# Antibody variants against a BrnT family toxin

The target is a BrnT family toxin from Sphingomonadales.

Target sequence: MEFEWNDTKCESNIAKHGIDFVRAITIWRGDVIDPAASRQMPTETRLAALGTIGDDDLVICVVYALRQGFRRIISARRARRNERRYYQDQFGHGQ

Starting antibody Fv, with its heavy (H:) and light (L:) chains each numbered sequentially: VH: QVQLVQSGAEVKKPGASVKVSCKASGYTFTSHAIHWVRQAPGQGLEWMGRINPKTVMTKYAPRLQDRVTMTRDTSTSTVYMELSSLRSEDTAVYYCARPTSDSTSPMGVWGQGTTVTVSS VL: DVVMTQSPLSLPVTLGQPASISCKSSQSYWKKYLKAFLNWFQQRPGQSPRRLIYKGSNRDSGVPDRFSGSGSGTDFTLKISRVEAEDVGVYYCMQNLDYPFTFGQGTRLEIK

A model of the two together, with the target as the first chain:
């Protein structure tokens, strides 16, 4: 799976959320909740995936659009409390 | 200032377990993961795993995952690494380390190291 | 596991001369992203490792500007422009893109 993004959007995401998109895509190197992994989704659909990044294991939400052969990253932010709870219920302690 | 202070040297026999402590200070303990890295005498560095002290989630190196356990105690701001079924090749200096807040890279702050010697 | 291969493993250098250490990664599928997860550490004799470079080329705080990191894809280099006596030690590259995180074998820098 390949990724792409607009560099200006990445810079604004760092300014807003403190998360570089190159860091954000590493959620797909670990345990991820990703709608496109479990069912077929139309191209151009905006989707949200939950996973962890970095050496601190920070739970984040990554919004992306499916493209043919890649994911276009739109935004990445820290997970909200309910999203963190949901992620931990799926993967916490039992990973 | 951020510090990681480890427990003292240990001598163990093959088949025993060792539990090394890493006490954190100078920051909010639950805000950073703690990694463990070991170094056998005259050898390079081997990453063993990490623990997130907020969630208790762990990730271990596959070579060690059957023998290593990492835990924490938030009341003492301390992380523990326990290695069981010790062998002579587990003789090493064991380091704890954490990421820095100004970097996306690991292990910017290191403990002083704990020498574990496994001998019969 | 991603293998990080350093060369040379032993590097004798005359004081004041440059030094260069190569690190090559076995990473294939994610290699275009690897630089952001490529780090260099220095370990002086009897001491804990110290981070020098992160994100391939960014010097850590307090690291002298004679140290520089470069590279892309799977090939990375640490350079010391003018070696000083305090630079004696072992240098490790390390990747934190894939679990388990892995170090190179180390390069022992010595003054000849």
């Amino acid at each position: 799976m390949e990724f792409e993004w607009n560099d200006t959007k990445c810079e604004s995401n760092i300014a807003k959320h403190g998360i570089d998109f190159v860091r954000a895509i590493t959620i797909w190197r670990g345990d991820v909740i990703d709608p496109a992994a479990s069912r077929q989704m139309p191209t151009e659909t905006r989707l949200a995936a939950l996973g962890t990044i970095g050496d601190d294991d920070l739970v984040i939400c990554v919004v992306y659009a499916l493209r043919q052969g890649f994911r276009r990253i739109i935004s990445a932010r820290r997970a909200r409390r309910n999203e963190r709870r949901y992620y931990q219920d799926q993967f916490g302690h039992g990973q | 200032q951020v510090q990681l202070v480890q427990s003292g040297a240990e001598v163990k026999k093959p088949g025993a377990s060792v539990k090394v402590s890493c006490k954190a200070s100078g920051y909010t303990f639950t805000s950073h993961a703690i990694h463990w890295v070991r170094q056998a005498p005259g050898q390079g560095l081997e990453w063993m795993g990490r623990i997130n002290p907020k969630t208790v989630m762990t990730k271990y190196a596959p070579r060690l995952q059957d023998r290593v356990t990492m835990t924490r105690d938030t009341s003492t701001s301390t992380v523990y690494m326990e290695l069981s079924s010790l062998r002579s090749e587990d003789t090493a200096v064991y380091y704890c380390a954490r990421p820095t807040s100004d970097s996306t890279s690991p292990m910017g702050v290191w403990g002083q190291g704990t020498t574990v010697t496994v001998s019969s | 596991d991603v293998v990080m291969t350093q060369s040379p493993l032993s590097l004798p250098v005359t004081l004041g001369q440059p030094a260069s250490i190569s690190c090559k990664s076995s990473q294939s599928y994610w290699k275009k992203y690897l630089k952001a997860f490529l780090n260099w550490f220095q370990q002086r004799p009897g001491q804990s490792p110290r981070r020098l470079i992160y994100k391939g080329s960014n010097r850590d705080s307090g690291v002298p500007d004679r140290f520089s990191g470069s590279g892309s894809g799977t090939d990375f280099t640490l350079k010391i422009s003018r070696v000083e006596a305090e630079d004696v030690g072992v240098y490790y590259c390390m990747q934190n893109l894939d679990y388990p995180f892995t170090f190179g074998q180390g390069t022992r820098l010595e003054i000849k």

Every structure and outcome here is predicted, and none rests on a binding measurement.

## The target's helix and acidic loop

Problem: L:Phe37 lies against Val22, Arg23 and Thr26 of a target helix. What does L:F37K do to affinity?

Solution: It greatly reduces predicted affinity. The variant has no reliable modelled pose, so its contacts are unknown. A flexible, charged lysine probably cannot cover this helix as the ring does, especially beside the positive target Arg23.

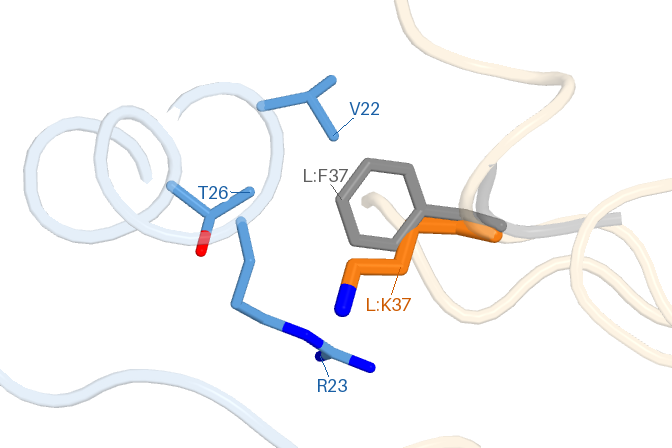
L:F37K, overlaid on the earlier pose, with the old side chain gray, the new one orange and target Val22, Arg23 and Thr26 blue. The close-ups each come from a single predicted structure, whose polar contacts are dashed; the text counts only contacts that most of the models share.

Problem: H:Met57, in CDR-H2, touches target Gly92. Would H:M57F be a step backward?

Solution: No, it is a predicted step forward and becomes the running best. The ring rests on target Asp57 and His93, and bridging these separate loops probably helps. Nearby, H:His35 moves its hydrogen bond from the backbone of target Asp55 to the side chain.

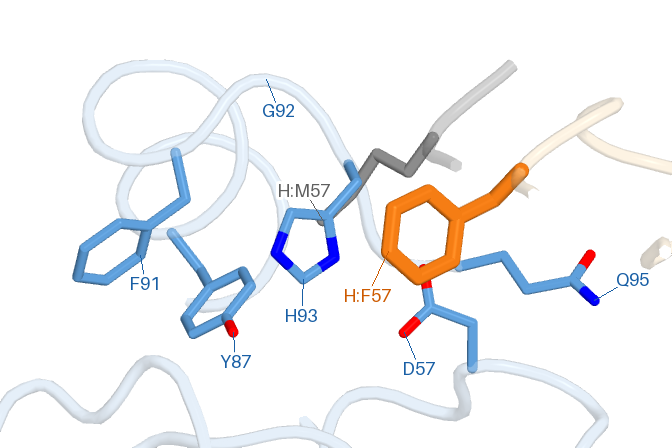
H:M57F among target residues including Asp57, Gly92 and His93.

Problem: H:Arg50, also in CDR-H2, now only grazes target Gly54 and Asp55. Would H:R50E be preferred over the running best?

Solution: No, the running best is expected to bind better. Glutamate just brushes target Asp55, and its negative charge is likely repelled by the target's run of Asp55, Asp56 and Asp57.

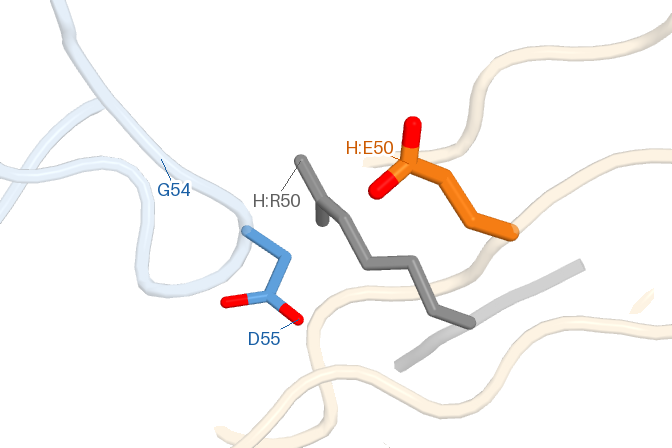
H:R50E beside target Gly54 and Asp55.

Problem: Take the same lightly engaged arginine. Does H:R50K strengthen the binder's hold?

Solution: No, predicted binding stays roughly where it was, and arginine remains. Lysine skims the same target residues, suggesting that either positive side chain suits this acidic loop.

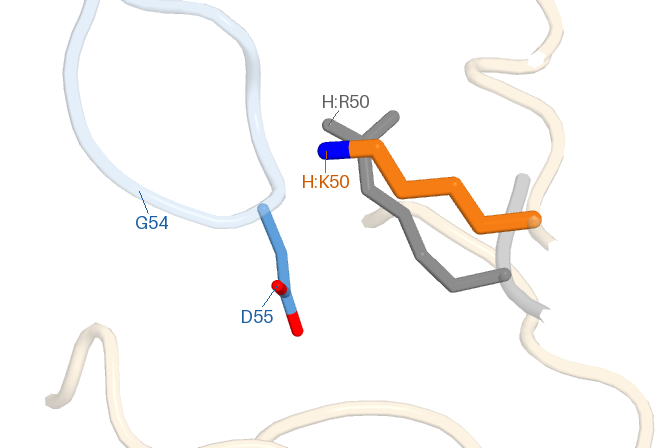
H:R50K beside target Gly54 and Asp55.

## Around target Arg23, Arg29 and Glu2

Problem: H:Ser103, in CDR-H3, has no lasting contact with the target. What does H:S103P do to affinity?

Solution: It leaves predicted affinity about the same, so serine stays. Proline does reach target Arg23, but that contact apparently adds little.

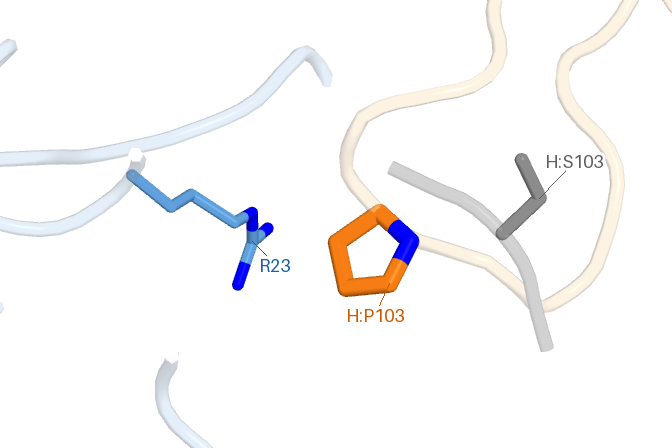
H:S103P near target Arg23, with the old binder overlaid on the new pose.

Problem: L:Asp98, in CDR-L3, forms a salt bridge with target Arg29. Would L:D98S set the binder back?

Solution: No, the prediction is more like standing still, and aspartate stays. Serine hardly reaches target Arg29, but the backbone of L:Leu97 gains a hydrogen bond to it, which may offset the lost bridge.

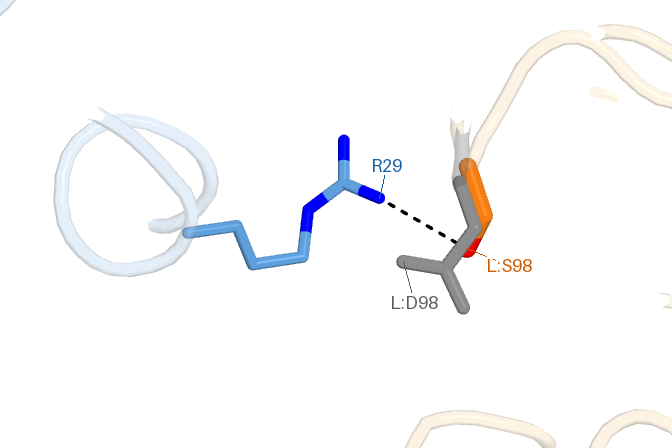
L:D98S beside target Arg29.

Problem: L:Lys32, in CDR-L1, pairs its charge with target Glu2. Would L:K32W be preferred for engaging the target?

Solution: No, the running best is predicted to bind far better. No trustworthy pose emerges for the variant. Tryptophan cannot form the salt bridge and may also be too bulky, and this trial cannot separate those explanations.

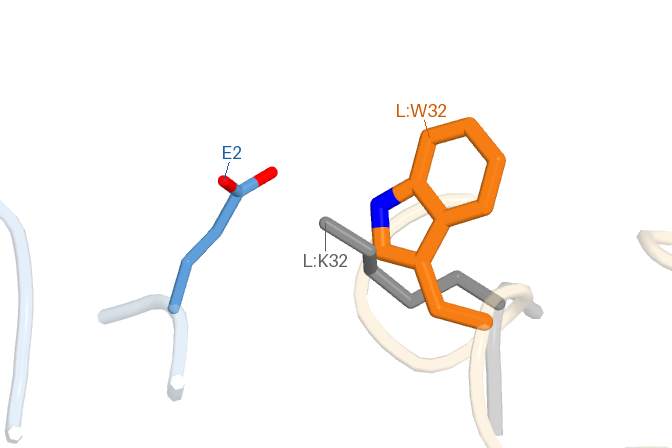
L:K32W with target Glu2.

Problem: H:Thr104, in CDR-H3, rests against target Arg23. Does H:T104Y strengthen the hold?

Solution: Yes, computed binding strengthens greatly, making this the running best. Tyrosine still leans on target Arg23, and the new contacts lie elsewhere. H:Arg50 forms a salt bridge and H:Asn52 a hydrogen bond with target Asp57, while L:Lys55 pairs with target Asp20. The gain may reflect the wider interface settling, since the local contact does not explain it.

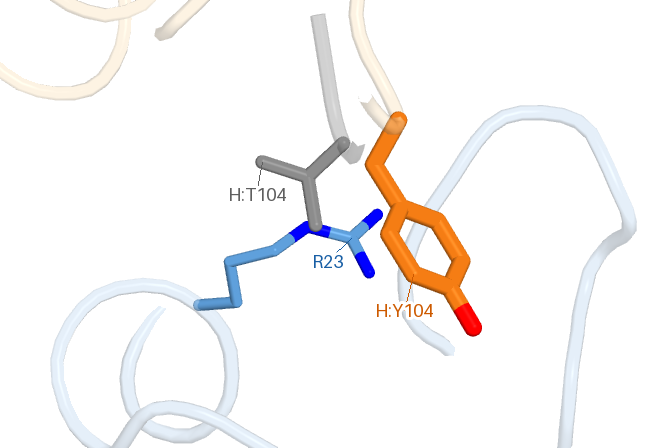
H:T104Y beside target Arg23.

## Around target Asp57 and Asp55

Problem: H:Phe57 spans target Asp57 and His93. What does H:F57N do to affinity?

Solution: It reduces predicted affinity. Asparagine is probably too short to span the gap and scarcely meets either residue. H:Arg50 and H:Asn52 also lose their bonds to target Asp57. New hydrogen bonds, from H:Tyr104 to the target Gly18 backbone and from L:Tyr99 to target Asp55, apparently fail to compensate.

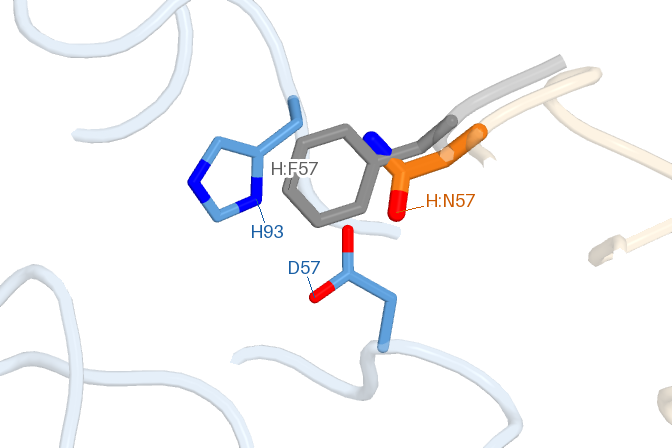
H:F57N with target Asp57 and His93.

Problem: L:Phe101, in CDR-L3, makes only glancing contact with target Asp55. Would L:F101Y be a step backward?

Solution: No, modelled binding improves, and the change joins the running best. Tyrosine presses against target Asp55 and hydrogen-bonds to it. That aspartate also gains a salt bridge from H:Arg50 and a hydrogen bond from L:Tyr99. The added hydroxyl likely helps by giving the carboxylate a polar partner that phenylalanine cannot supply.

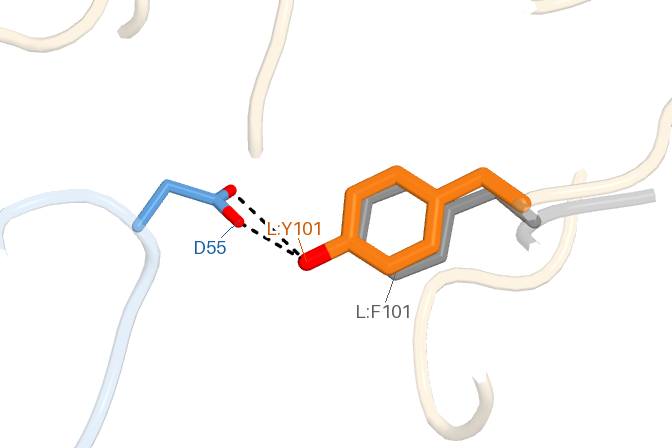
L:F101Y beside target Asp55.

## CDR-L1 and the heavy-chain loops

Problem: L:Lys31 makes no consistent target contact. Would L:K31E be preferred over the running best?

Solution: No, neither is predicted to bind better, so lysine stays. Glutamate finds no steady partner either, which probably explains why reversing the charge matters so little.

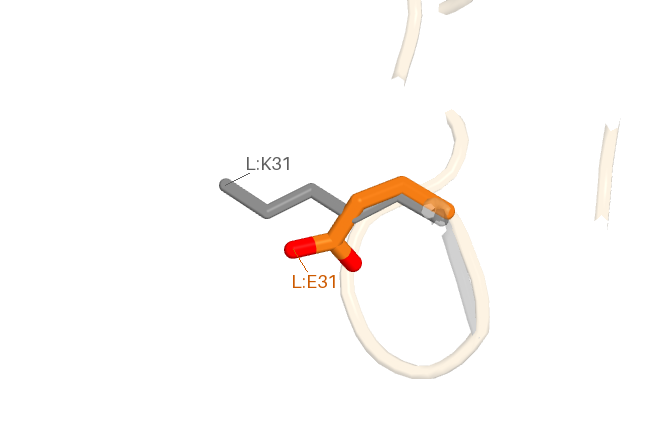
L:K31E, with no target residue close enough to draw.

Problem: H:Tyr104 leans on target Arg23. Does restoring threonine with H:Y104T strengthen the hold?

Solution: No, predicted binding stays about level, and tyrosine is kept. Threonine maintains the contact with target Arg23. Why does the earlier large gain not reverse? Perhaps L:Tyr101 now steadies the interface independently, but the contacts do not settle the matter.

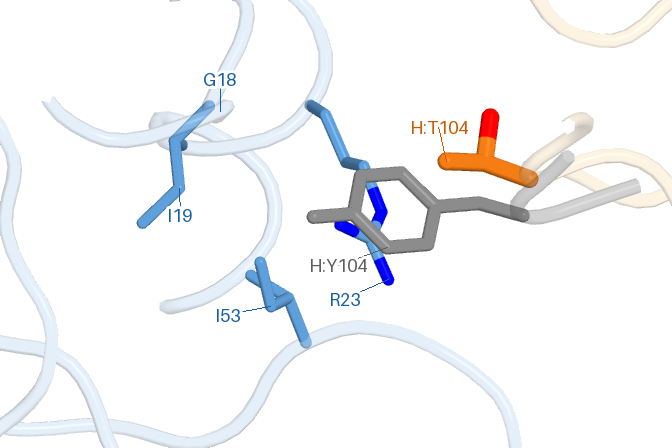
H:Y104T with target Gly18, Ile19, Arg23 and Ile53.

Problem: Next door, H:Ser105 has no stable partner on the target. What does H:S105Y do to affinity?

Solution: It leaves computed affinity essentially alone, and serine stays. Even the larger ring finds no lasting contact, so its extra surface seems to go unused.

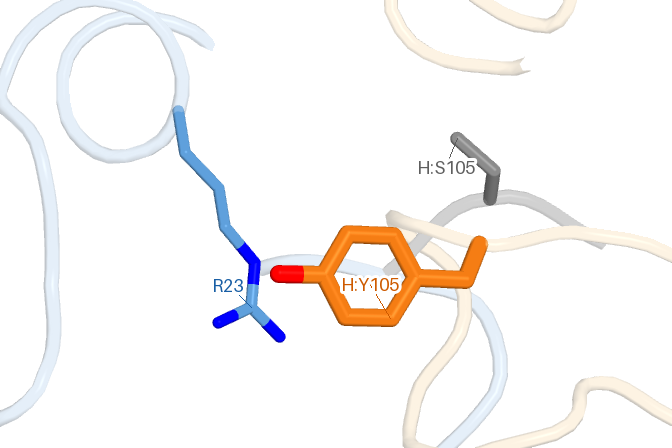
H:S105Y with target Arg23.

Problem: H:His32, in CDR-H1, only brushes target Asp56. Would H:H32R set the binder back?

Solution: No, it is predicted to stand still, and histidine remains. Arginine forms a salt bridge with target Asp56, but the cost of shedding water and fixing a long side chain may cancel the benefit.

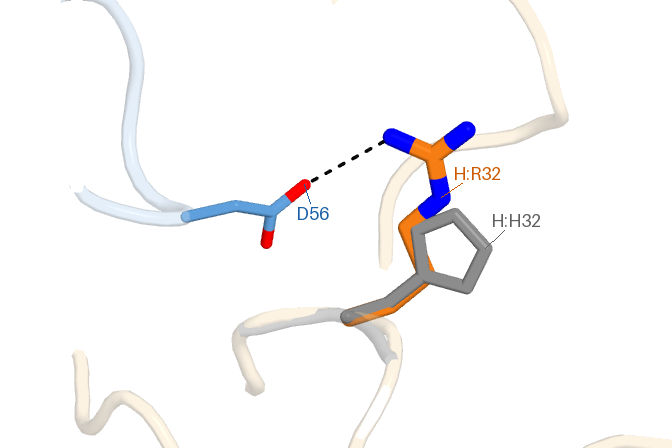
H:H32R beside target Asp56.

Problem: Return to H:Tyr104, against target Arg23. Would H:Y104S be preferred over the running best?

Solution: No, neither has a predicted edge, so tyrosine stays. Even serine keeps the contact with target Arg23, suggesting that the ring is dispensable in this background.

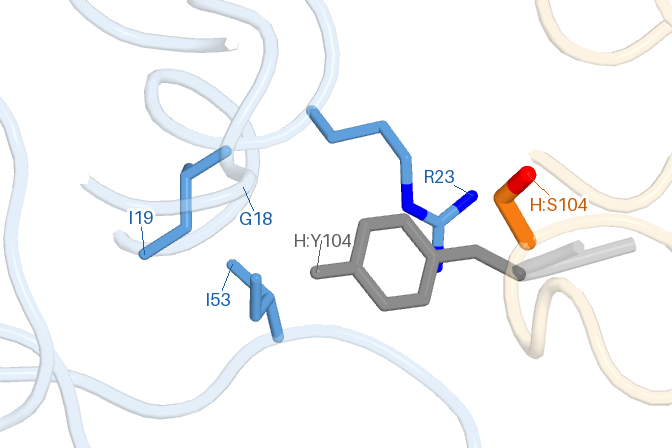
H:Y104S with target Gly18, Ile19, Arg23 and Ile53.

Problem: H:Phe57 still sits on target Asp57 and His93. Does H:F57Q strengthen the hold?

Solution: No, modelled binding is roughly unchanged, and phenylalanine remains. Glutamine keeps both contacts and adds a hydrogen bond to the target Gly94 backbone. Since methionine and asparagine engage this pair poorly, meeting both residues seems to matter more than being aromatic.

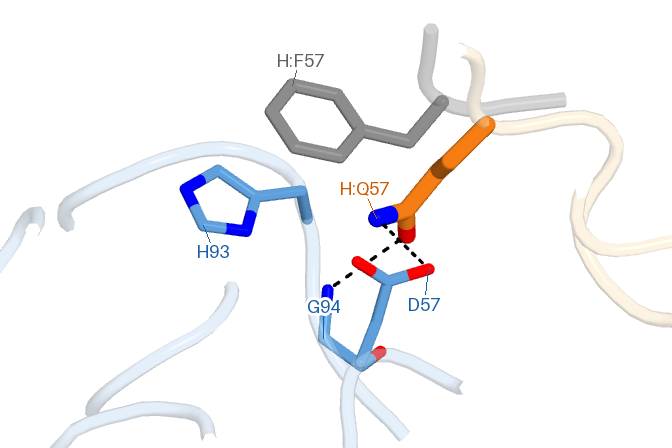
H:F57Q with target Asp57, His93 and Gly94.

Problem: L:Trp30 nestles against target Phe3, Ile25 and Arg29. What does L:W30E do to affinity?

Solution: It lowers predicted affinity. Glutamate forms a salt bridge with target Arg29 but gives up the packing on target Phe3 and Ile25. Farther away, H:Phe57 loses its contact with target Asp57. A charge pair probably cannot replace a broad ring over this hydrophobic patch.

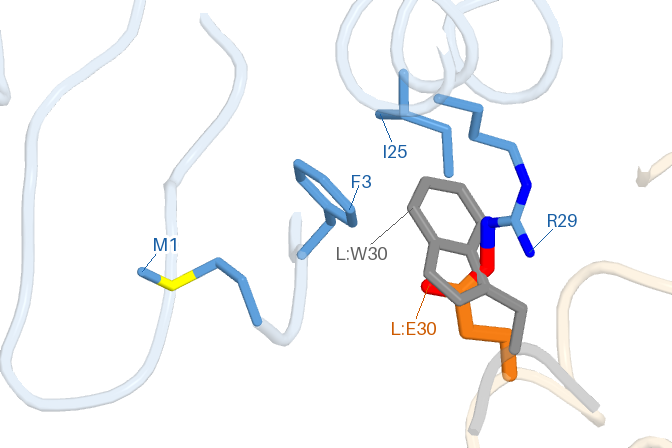
L:W30E with target Met1, Phe3, Ile25 and Arg29.

## The whole interface

The best design overall carries H:M57F+H:T104Y+L:F101Y. It is predicted to bind far better than the start, with a confidently modelled interface.

Final sequence: VH: QVQLVQSGAEVKKPGASVKVSCKASGYTFTSHAIHWVRQAPGQGLEWMGRINPKTVFTKYAPRLQDRVTMTRDTSTSTVYMELSSLRSEDTAVYYCARPTSDSYSPMGVWGQGTTVTVSS VL: DVVMTQSPLSLPVTLGQPASISCKSSQSYWKKYLKAFLNWFQQRPGQSPRRLIYKGSNRDSGVPDRFSGSGSGTDFTLKISRVEAEDVGVYYCMQNLDYPYTFGQGTRLEIK

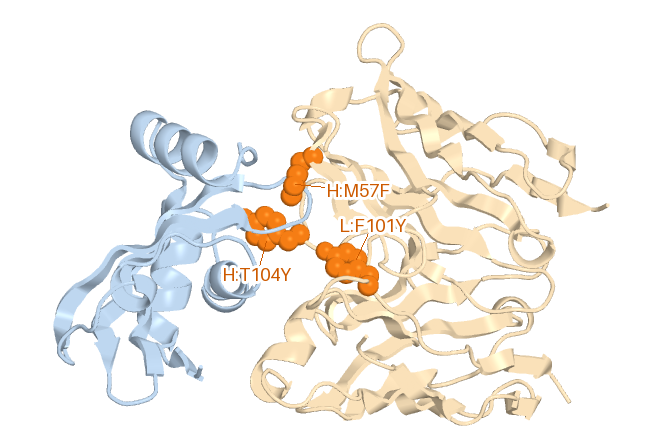
The final complex, with the target pale blue, the binder pale orange and side chains that differ from the start as orange spheres.

So what does this target want? Over its N-terminal strand and nearby helix, the predictions favor aromatic cover from L:Trp30 and L:Phe37, with a positive L:Lys32 facing target Glu2. L:Tyr29 and L:Tyr33 also line this surface, though no trial varies them.

At the acidic loop, they favor hydrogen-bond donors and positive charge: L:Tyr101 at target Asp55, and arginine or lysine at H:50. Position H:57 does best with a side chain that meets both target Asp57 and His93, as phenylalanine and glutamine do. Tyrosine is a sound choice at H:104, although threonine and serine do about as well once L:Tyr101 is present.

The predictions argue against charged replacements for L:Trp30 or L:Phe37, tryptophan at L:32, an acid at H:50 and a short amide at H:57.